# Side-chain requirements of a minibinder against a RelE/ParE family toxin

The site on this bacterial RelE/ParE family toxin, part of a type II toxin-antitoxin system, posed a mixed chemical problem. A binder had to accommodate the polar backbone of a strand, nonpolar side chains on a nearby helix, and charges of both signs around them.

Target sequence: MATVTLTPDAGEQLEALHNPVHARVLRLLVRLEQWPSVSGAKPLSGELAGRYRLRTGDYRVQFHVQGESVIVEKIGHRDKFYGE

Starting binder, 93 residues: QVTEEELSRRELRRLSEINRAFIRLAPEAETLSPEELRAIDRRLTEAMRRARRLAQEARSEGIRRAAARIHRQLGLLQRYMRRVLRRKERAQQ

Predicted starting complex, target first:
């Protein structure tokens, strides 16, 4: 079971969300506690190799894993989501 | 014979469990009463105090950094739950 935390940038992105999206993203963070047993996590490639992405509706959550920690790096709408 | 490092590691584990519990609770904040939200706020404040202390006082840099991350995360959850509480309090007027 992993400890899920956010970078400062991801924290600001989370706080900028409005419900119901905010609650949906929080539920994705709950799912990340079960890492690596998380369905729908897509490994990223290129400059983002070693990172992963989950989605809920039009929103995406990007993270990496460091030991027993899952560190969420980025949260955003698919239309404005960098890192692909 | 418990070392200072082992005590710090135990505290980090307890704070990690507390963080996990609040992450699971946060998506359900809209279903909670104002009284429940106030009780949660008190518990978050206490957990944040413990996390800050560990982040400042642990001898291991790794433990200090992990505690600082937990402190930041708990702060994000507290701010969110305070917004929900304020909205519920205004709806009662």
């Amino acid at each position: 079971m992993a400890t899920v935390t956010l970078t400062p940038d991801a924290g600001e992105q989370l706080e900028a969300l409005h419900n119901p999206v905010h609650a949906r993203v929080l539920r994705l963070l709950v799912r990340l506690e079960q890492w690596p047993s998380v369905s729908g996590a897509k490994p990223l490639s290129g400059e983002l190799a070693g990172r992963y992405r989950l989605r809920t509706g039009d929103y995406r959550v990007q993270f990496h894993v460091q030991g027993e920690s899952v560190i969420v790096e980025k949260i955003g709408h698919r239309d404005k989501f960098y890192g692909e | 014979q418990v070392t200072e490092e082992e005590l710090s590691r135990r505290e980090l584990r307890r704070l990690s469990e507390i963080n996990r519990a609040f992450i699971r609770l946060a998506p359900e904040a809209e279903t909670l009463s104002p009284e429940e939200l106030r009780a949660i706020d008190r518990r978050l404040t206490e957990a944040m105090r413990r996390a800050r202390r560990l982040a400042q006082e642990a001898r291991s840099e790794g433990i200090r950094r992990a505690a600082a991350r937990i402190h930041r995360q708990l702060g994000l959850l507290q701010r969110y739950m305070r917004r929900v509480l304020r909205r519920k309090e205004r709806a009662q007027q």

The starting binder met the target with helices 1 and 3. Helix 1 lay against target Val4 and the helical stretch from Leu26 to Glu33, while helix 3 reached from target Thr5 past Gly11 and Glu15 to His22. Each round was compared with the parent sequence, meaning the best design up to that point. All structures and effects described here were predicted by models, and none was checked by experiment.

## Round 1: I23K

The helix 1 mutation I23K ranked far worse than the parent sequence. Binder Ile23 had rested on target Val4, Leu29 and Val30, all nonpolar. The variant could not be placed reliably, but burying a charged amine in this patch was a likely cost.

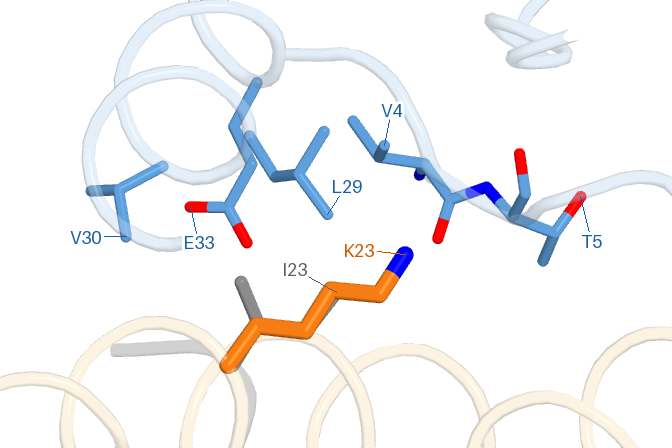
I23K is overlaid on the parent pose, with the old side chain gray, the new one orange, and target residues including Val4, Leu29 and Val30 blue. Only one of the repeated predictions is pictured each time, with dashes for its possible hydrogen bonds; only those that persist from model to model count as bonds in the text.

## Round 2: R69L and L76K

Together, R69L and L76K in helix 3 were predicted to destabilize the complex severely. Binder Arg69 had lain against target Thr5, and binder Leu76 against target Gly11 and Glu15. Lysine might have been expected to pair with that glutamate, yet no dependable binding arrangement emerged, and the loss could not be assigned to either mutation alone.

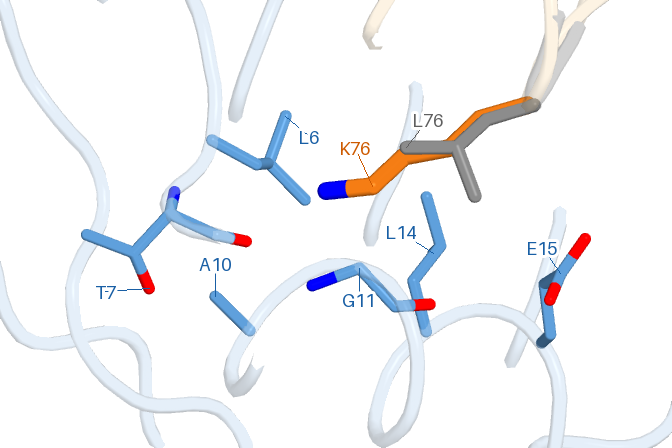
L76K is superimposed on the parent pose near target Leu6, Gly11, Leu14 and Glu15.

## Round 3: A26L

With A26L in helix 1, the design was predicted to bind far worse. Binder Ala26 had only grazed target Leu26. The variant's position on the target was uncertain, but the result suggested that this light contact left too little room for a larger side chain.

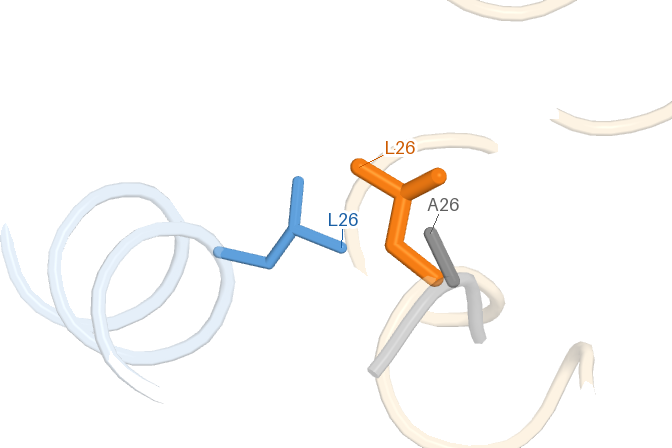
Binder mutation A26L is shown beside target Leu26.

## Round 4: Y80T

The Y80T variant, altered in helix 3, ranked far worse. Binder Tyr80 had hydrogen-bonded to target Asn19 while lying against target His22 and Leu26. Threonine retained a hydroxyl but probably lacked the reach and broad surface of the ring, although no trustworthy structure was available to confirm this.

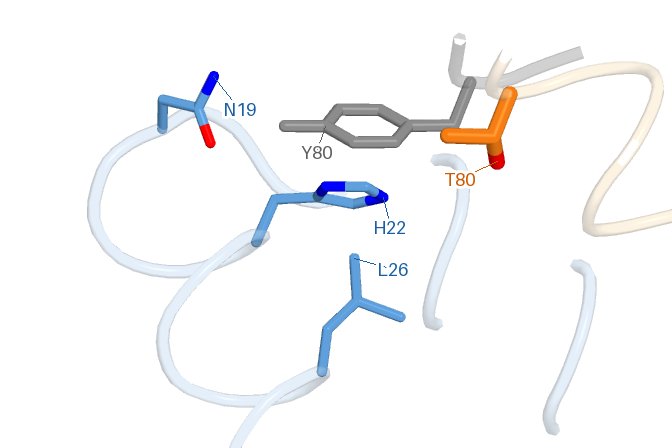
Y80T is shown with target Asn19, His22 and Leu26.

## Round 5: L76D

A large destabilization was predicted for L76D. The mutation removed the leucine covering target Gly11 and would have put a carboxylate near target Glu15. Charge repulsion and aspartate's poor fit to a helix were plausible causes, though the variant's own contacts remained unresolved.

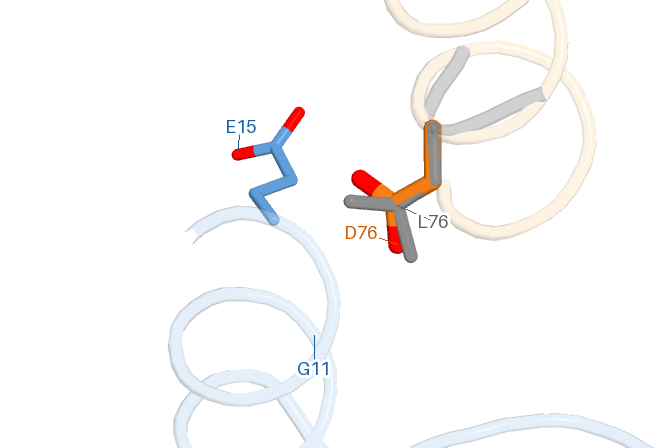
L76D is laid onto the parent pose beside target Gly11 and Glu15.

## Round 6: R20E and E28D

The helix 1 pair R20E and E28D was predicted to bind much worse. Binder Arg20 had touched target Met1 and Glu33, and binder Glu28 had formed a salt bridge with target Arg27. The charge reversal may have repelled Glu33, and the shorter aspartate may have fallen short of Arg27. The two effects were not separated, and no reliable complex was obtained.

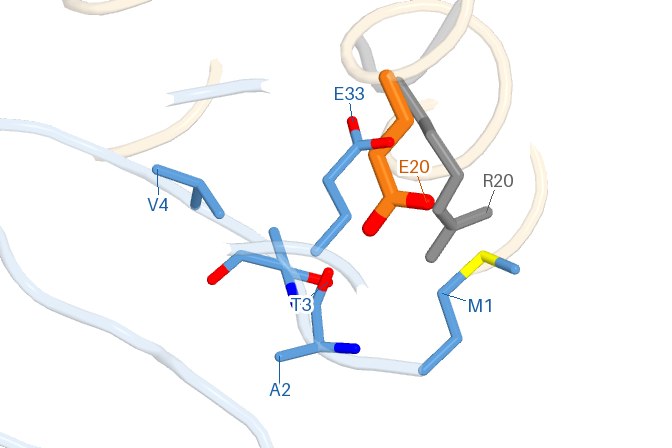
R20E is overlaid on the parent pose near target Met1, Thr3 and Glu33.

## Round 7: R72I

Introducing R72I into helix 3 made the design rank far worse. Binder Arg72 had donated a hydrogen bond to the backbone of target Leu6 and leaned on target Pro8. An isoleucine side chain could not supply that bond, which may explain why the variant found no well-defined placement.

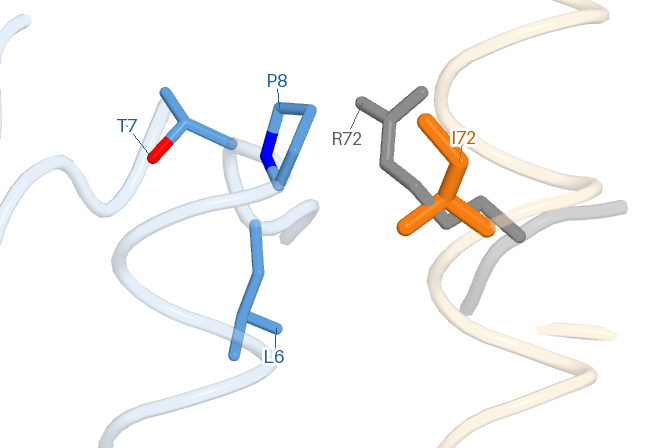
R72I is shown with target Leu6, Thr7 and Pro8.

## Round 8: L76H

L76H ranked worse than the parent sequence, which was still the starting design. Binder His76 stayed against target Gly11 and exchanged leucine's packing on target Glu15 for a hydrogen bond. The new bond apparently did not repay the loss of nonpolar contact. Along with the aspartate and lysine variants, this pointed to a preference for a nonpolar residue here.

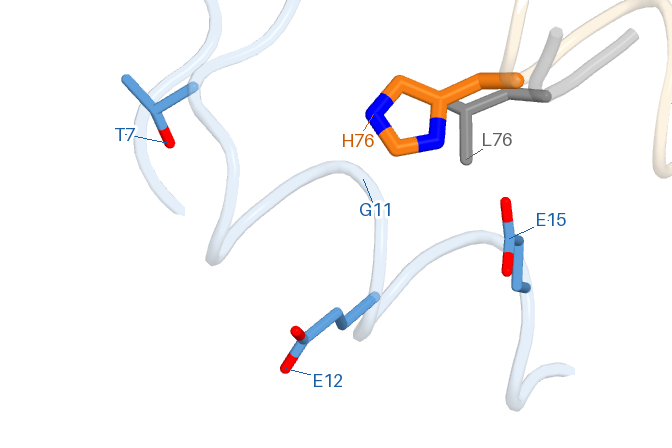
L76H is shown among target Thr7, Gly11, Glu12 and Glu15.

## Round 9: I23L

The mutation I23L was predicted to bind far better and entered the parent sequence. Binder Leu23 kept the contacts with target Val4, Leu29 and Val30 and also reached target Glu33. In helix 3, binder Gln73 gained a hydrogen bond to the backbone of target Val4. Moving the side-chain branch one carbon outward probably improved the fit, and leucine's greater tendency to form helices may have helped.

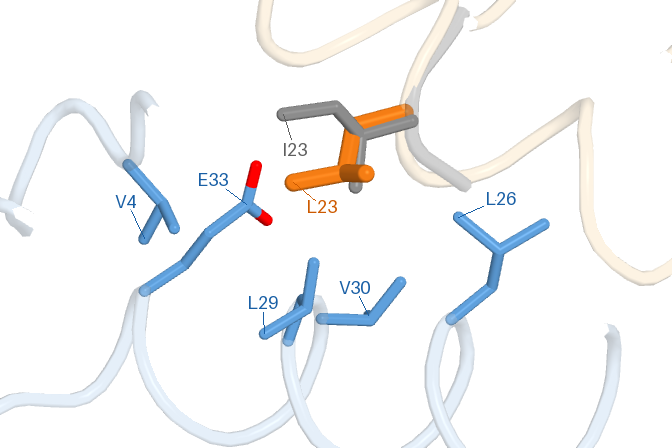
I23L is shown with target Val4, Leu29, Val30 and Glu33.

## Round 10: L23V

At the same position, L23V ranked far worse, so leucine stayed. Binder Val23 still met target Leu29, Val30 and Glu33 but no longer reached Val4. The backbone bond from binder Gln73 and the salt bridge from binder Glu28 also disappeared, although binder Pro27 gained contact with target Val30. Valine, branched near the backbone like isoleucine and shorter, seemed to seat the helix less well.

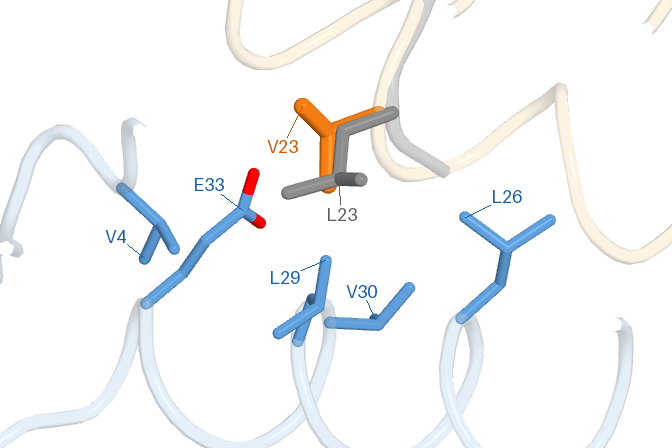
L23V is shown facing target Val4, Leu29, Val30 and Glu33.

## Round 11: P27I

P27I in helix 1 left the ranking about unchanged and was not retained. Binder Ile27 kept proline's packing on target Leu26 and Arg27 and added Val30, but lost the backbone hydrogen bond to Arg27. Elsewhere, binder Ser16 and Ile70 gained contact with target Thr3, and binder Arg24 with target Val30, while binder Leu23 lost some packing and Glu28 its salt bridge. These gains and losses appeared to cancel.

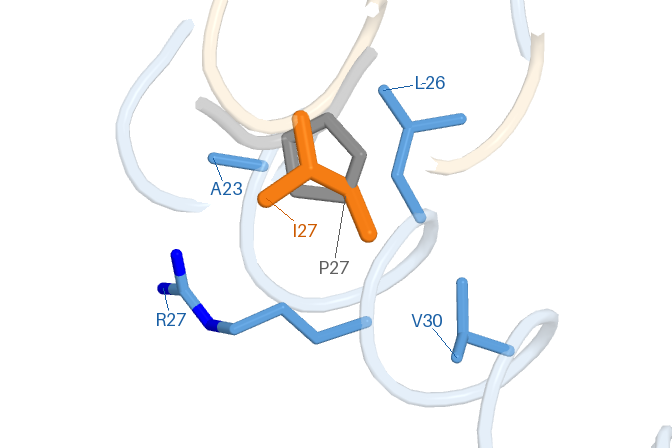
P27I is shown with target Ala23, Leu26, Arg27 and Val30.

## Round 12: P27A and R87E

Combining P27A with R87E in helix 3 was predicted to stabilize the complex greatly, and both were carried forward. Binder Ala27 still lay against target Leu26 and Arg27, without the backbone hydrogen bond. Binder Arg87 had only brushed target Asn19, and Glu87 made no lasting contact.

Binder Arg24 gained packing on target Val30, binder Tyr80 settled against target Asn19, and binder Arg83 bonded to the backbone of target Leu17, while binder Leu23 slipped off target Val4. Removing proline may have relaxed helix 1, and Glu87 may have steadied Arg83 one turn away, but neither mutation was tested alone.

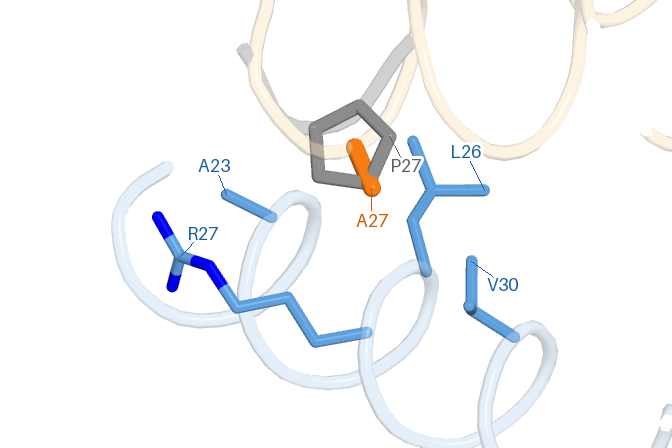
P27A is shown beside target Ala23, Leu26, Arg27 and Val30.

## Round 13: A27E and R72I

The variant carrying A27E and R72I was predicted to bind far worse. Binder Glu27 touched target Leu26 but lost Arg27, forming no salt bridge despite the opposite charges. Binder Ile72 gave up both the bond to target Leu6 and the packing on target Pro8. Because R72I alone had been very damaging in an earlier parent sequence, it could have accounted for the loss, leaving the effect of A27E uncertain.

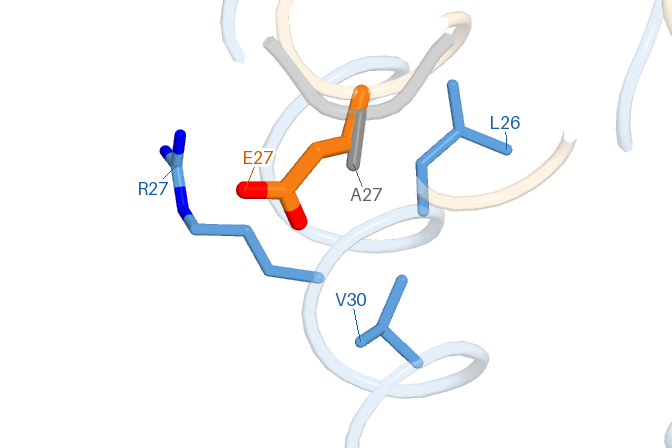
A27E is shown with target Leu26, Arg27 and Val30.

## Round 14: A26W

A26W was predicted to destabilize the complex strongly. Binder Trp26 reached target Leu14 and Leu26, and binder Leu23 and Gln73 gained contacts with the target strand. However, binder Arg72 lost its bond to target Leu6, Ala27 parted from target Arg27, and Leu76 from target Glu15. The bulky ring probably displaced neighboring parts of the interface, in keeping with the result for A26L.

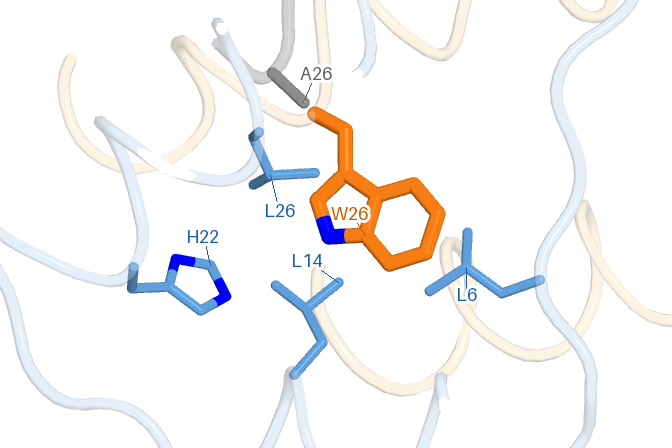
A26W is shown among target Leu6, Leu14, His22 and Leu26.

## Round 15: R65E

The charge reversal R65E in helix 3 ranked about the same, and the parent sequence was kept. Neither arginine nor glutamate made a persistent contact with the target, which probably explained the tolerance.

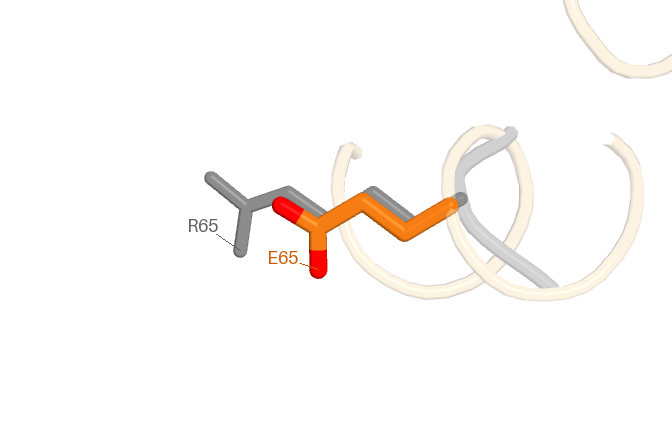
R65E is shown with no target residue near enough to be drawn.

## Round 16: Y80Q

Predicted binding was worse with Y80Q. Binder Gln80 still touched target His22 but lost the hydrogen bond to target Asn19 and the packing on Asn19 and Leu26. The bond from binder Arg83 to target Leu17 also vanished. As with threonine, a polar group without the ring seemed unable to span this part of the site.

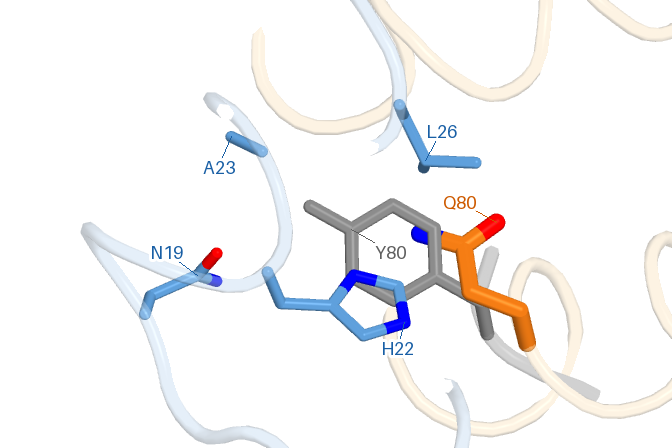
Y80Q is shown with target Asn19, His22, Ala23 and Leu26.

## Round 17: Q73T

Q73T in helix 3 ranked better and joined the parent sequence. Binder Gln73 had bonded to the backbone of target Val4 and rested on Thr5. Thr73 kept the Thr5 contact, added packing on target Leu6 and bonded to that residue's backbone instead. Binder Asn19 also gained contact with target Thr3. The shorter side chain may have fitted closer to the strand while giving up less flexibility on binding.

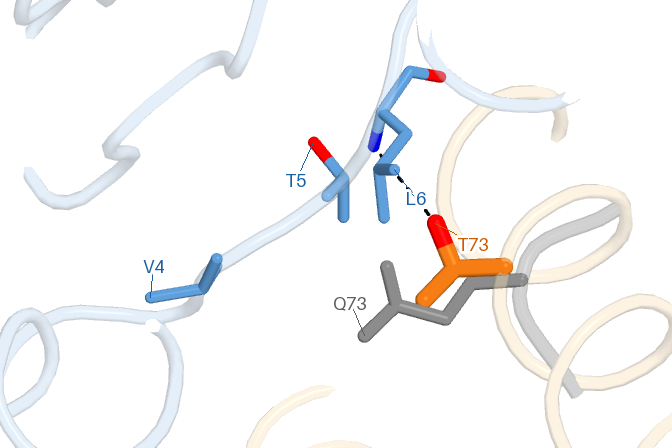
Q73T is shown alongside target Val4, Thr5 and Leu6.

## Round 18: S16R and A21G

S16R and A21G, both in helix 1, made little difference to the ranking and were not kept. Binder Arg16 preserved serine's contact with target Thr3 and added a salt bridge to target Glu68, while binder position 21 had no regular contact before or after. The bridge may have been worth little, or glycine may have offset it by loosening the helix.

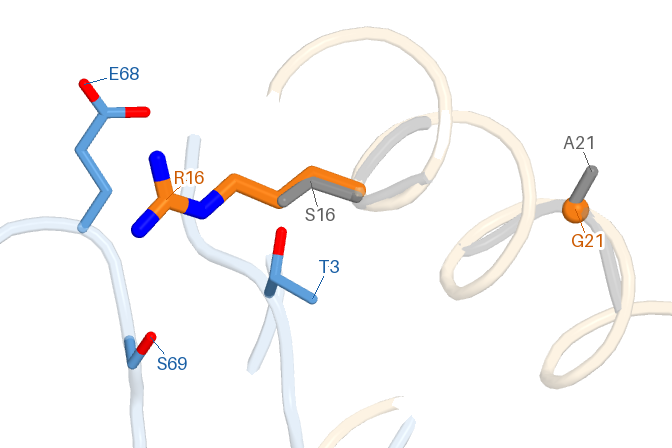
S16R and A21G are shown with target Thr3, Glu68 and Ser69.

## The best design

The variant from round 17 was the best overall. It carried I23L, P27A, Q73T and R87E, ranked far better than the starting design, and had a confidently predicted interface.

Final binder: QVTEEELSRRELRRLSEINRAFLRLAAEAETLSPEELRAIDRRLTEAMRRARRLAQEARSEGIRRAAARIHRTLGLLQRYMRRVLREKERAQQ

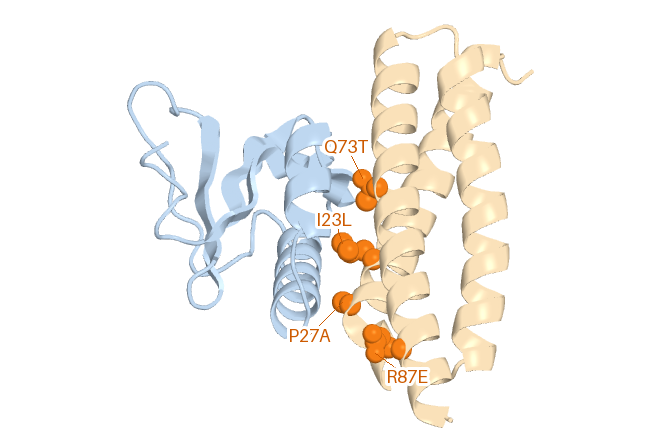
The final complex is shown with the target pale blue, the binder pale orange, and side chains that differ from the start as orange spheres.

## What the predictions favored

On helix 1, the predictions favored nonpolar side chains of the right shape over added bulk. Leucine at binder position 23 suited target Val4, Leu29 and Val30 far better than isoleucine, valine or lysine. Position 26 did best as alanine. Alanine also served at position 27, although its benefit was seen only together with R87E. Around this patch, binder Arg20 and Arg24 engaged target Glu33.

Along the target strand, the favored side chains formed hydrogen bonds to the backbone: binder Asn19 to target Val4, and binder Arg72 and Thr73 to target Leu6. Farther along helix 3, the preferred residues were leucine at 76, over target Gly11, and tyrosine at 80, spanning target Asn19, His22 and Leu26. Binder Glu30, Arg79 and Arg83 added polar contacts with target Asn19, Glu15 and His22, respectively, but like binder Asn19 and Arg24 they were never varied.

The predictions argued against lysine or a side chain branched near the backbone at 23, bulk at 26, polar or charged residues at 76, and loss of the arginine at 72 or the ring at 80. R20E with E28D was also disfavored. An added hydrogen bond or salt bridge did not ensure better predicted binding, so each was best judged against the packing and helix stability it might cost.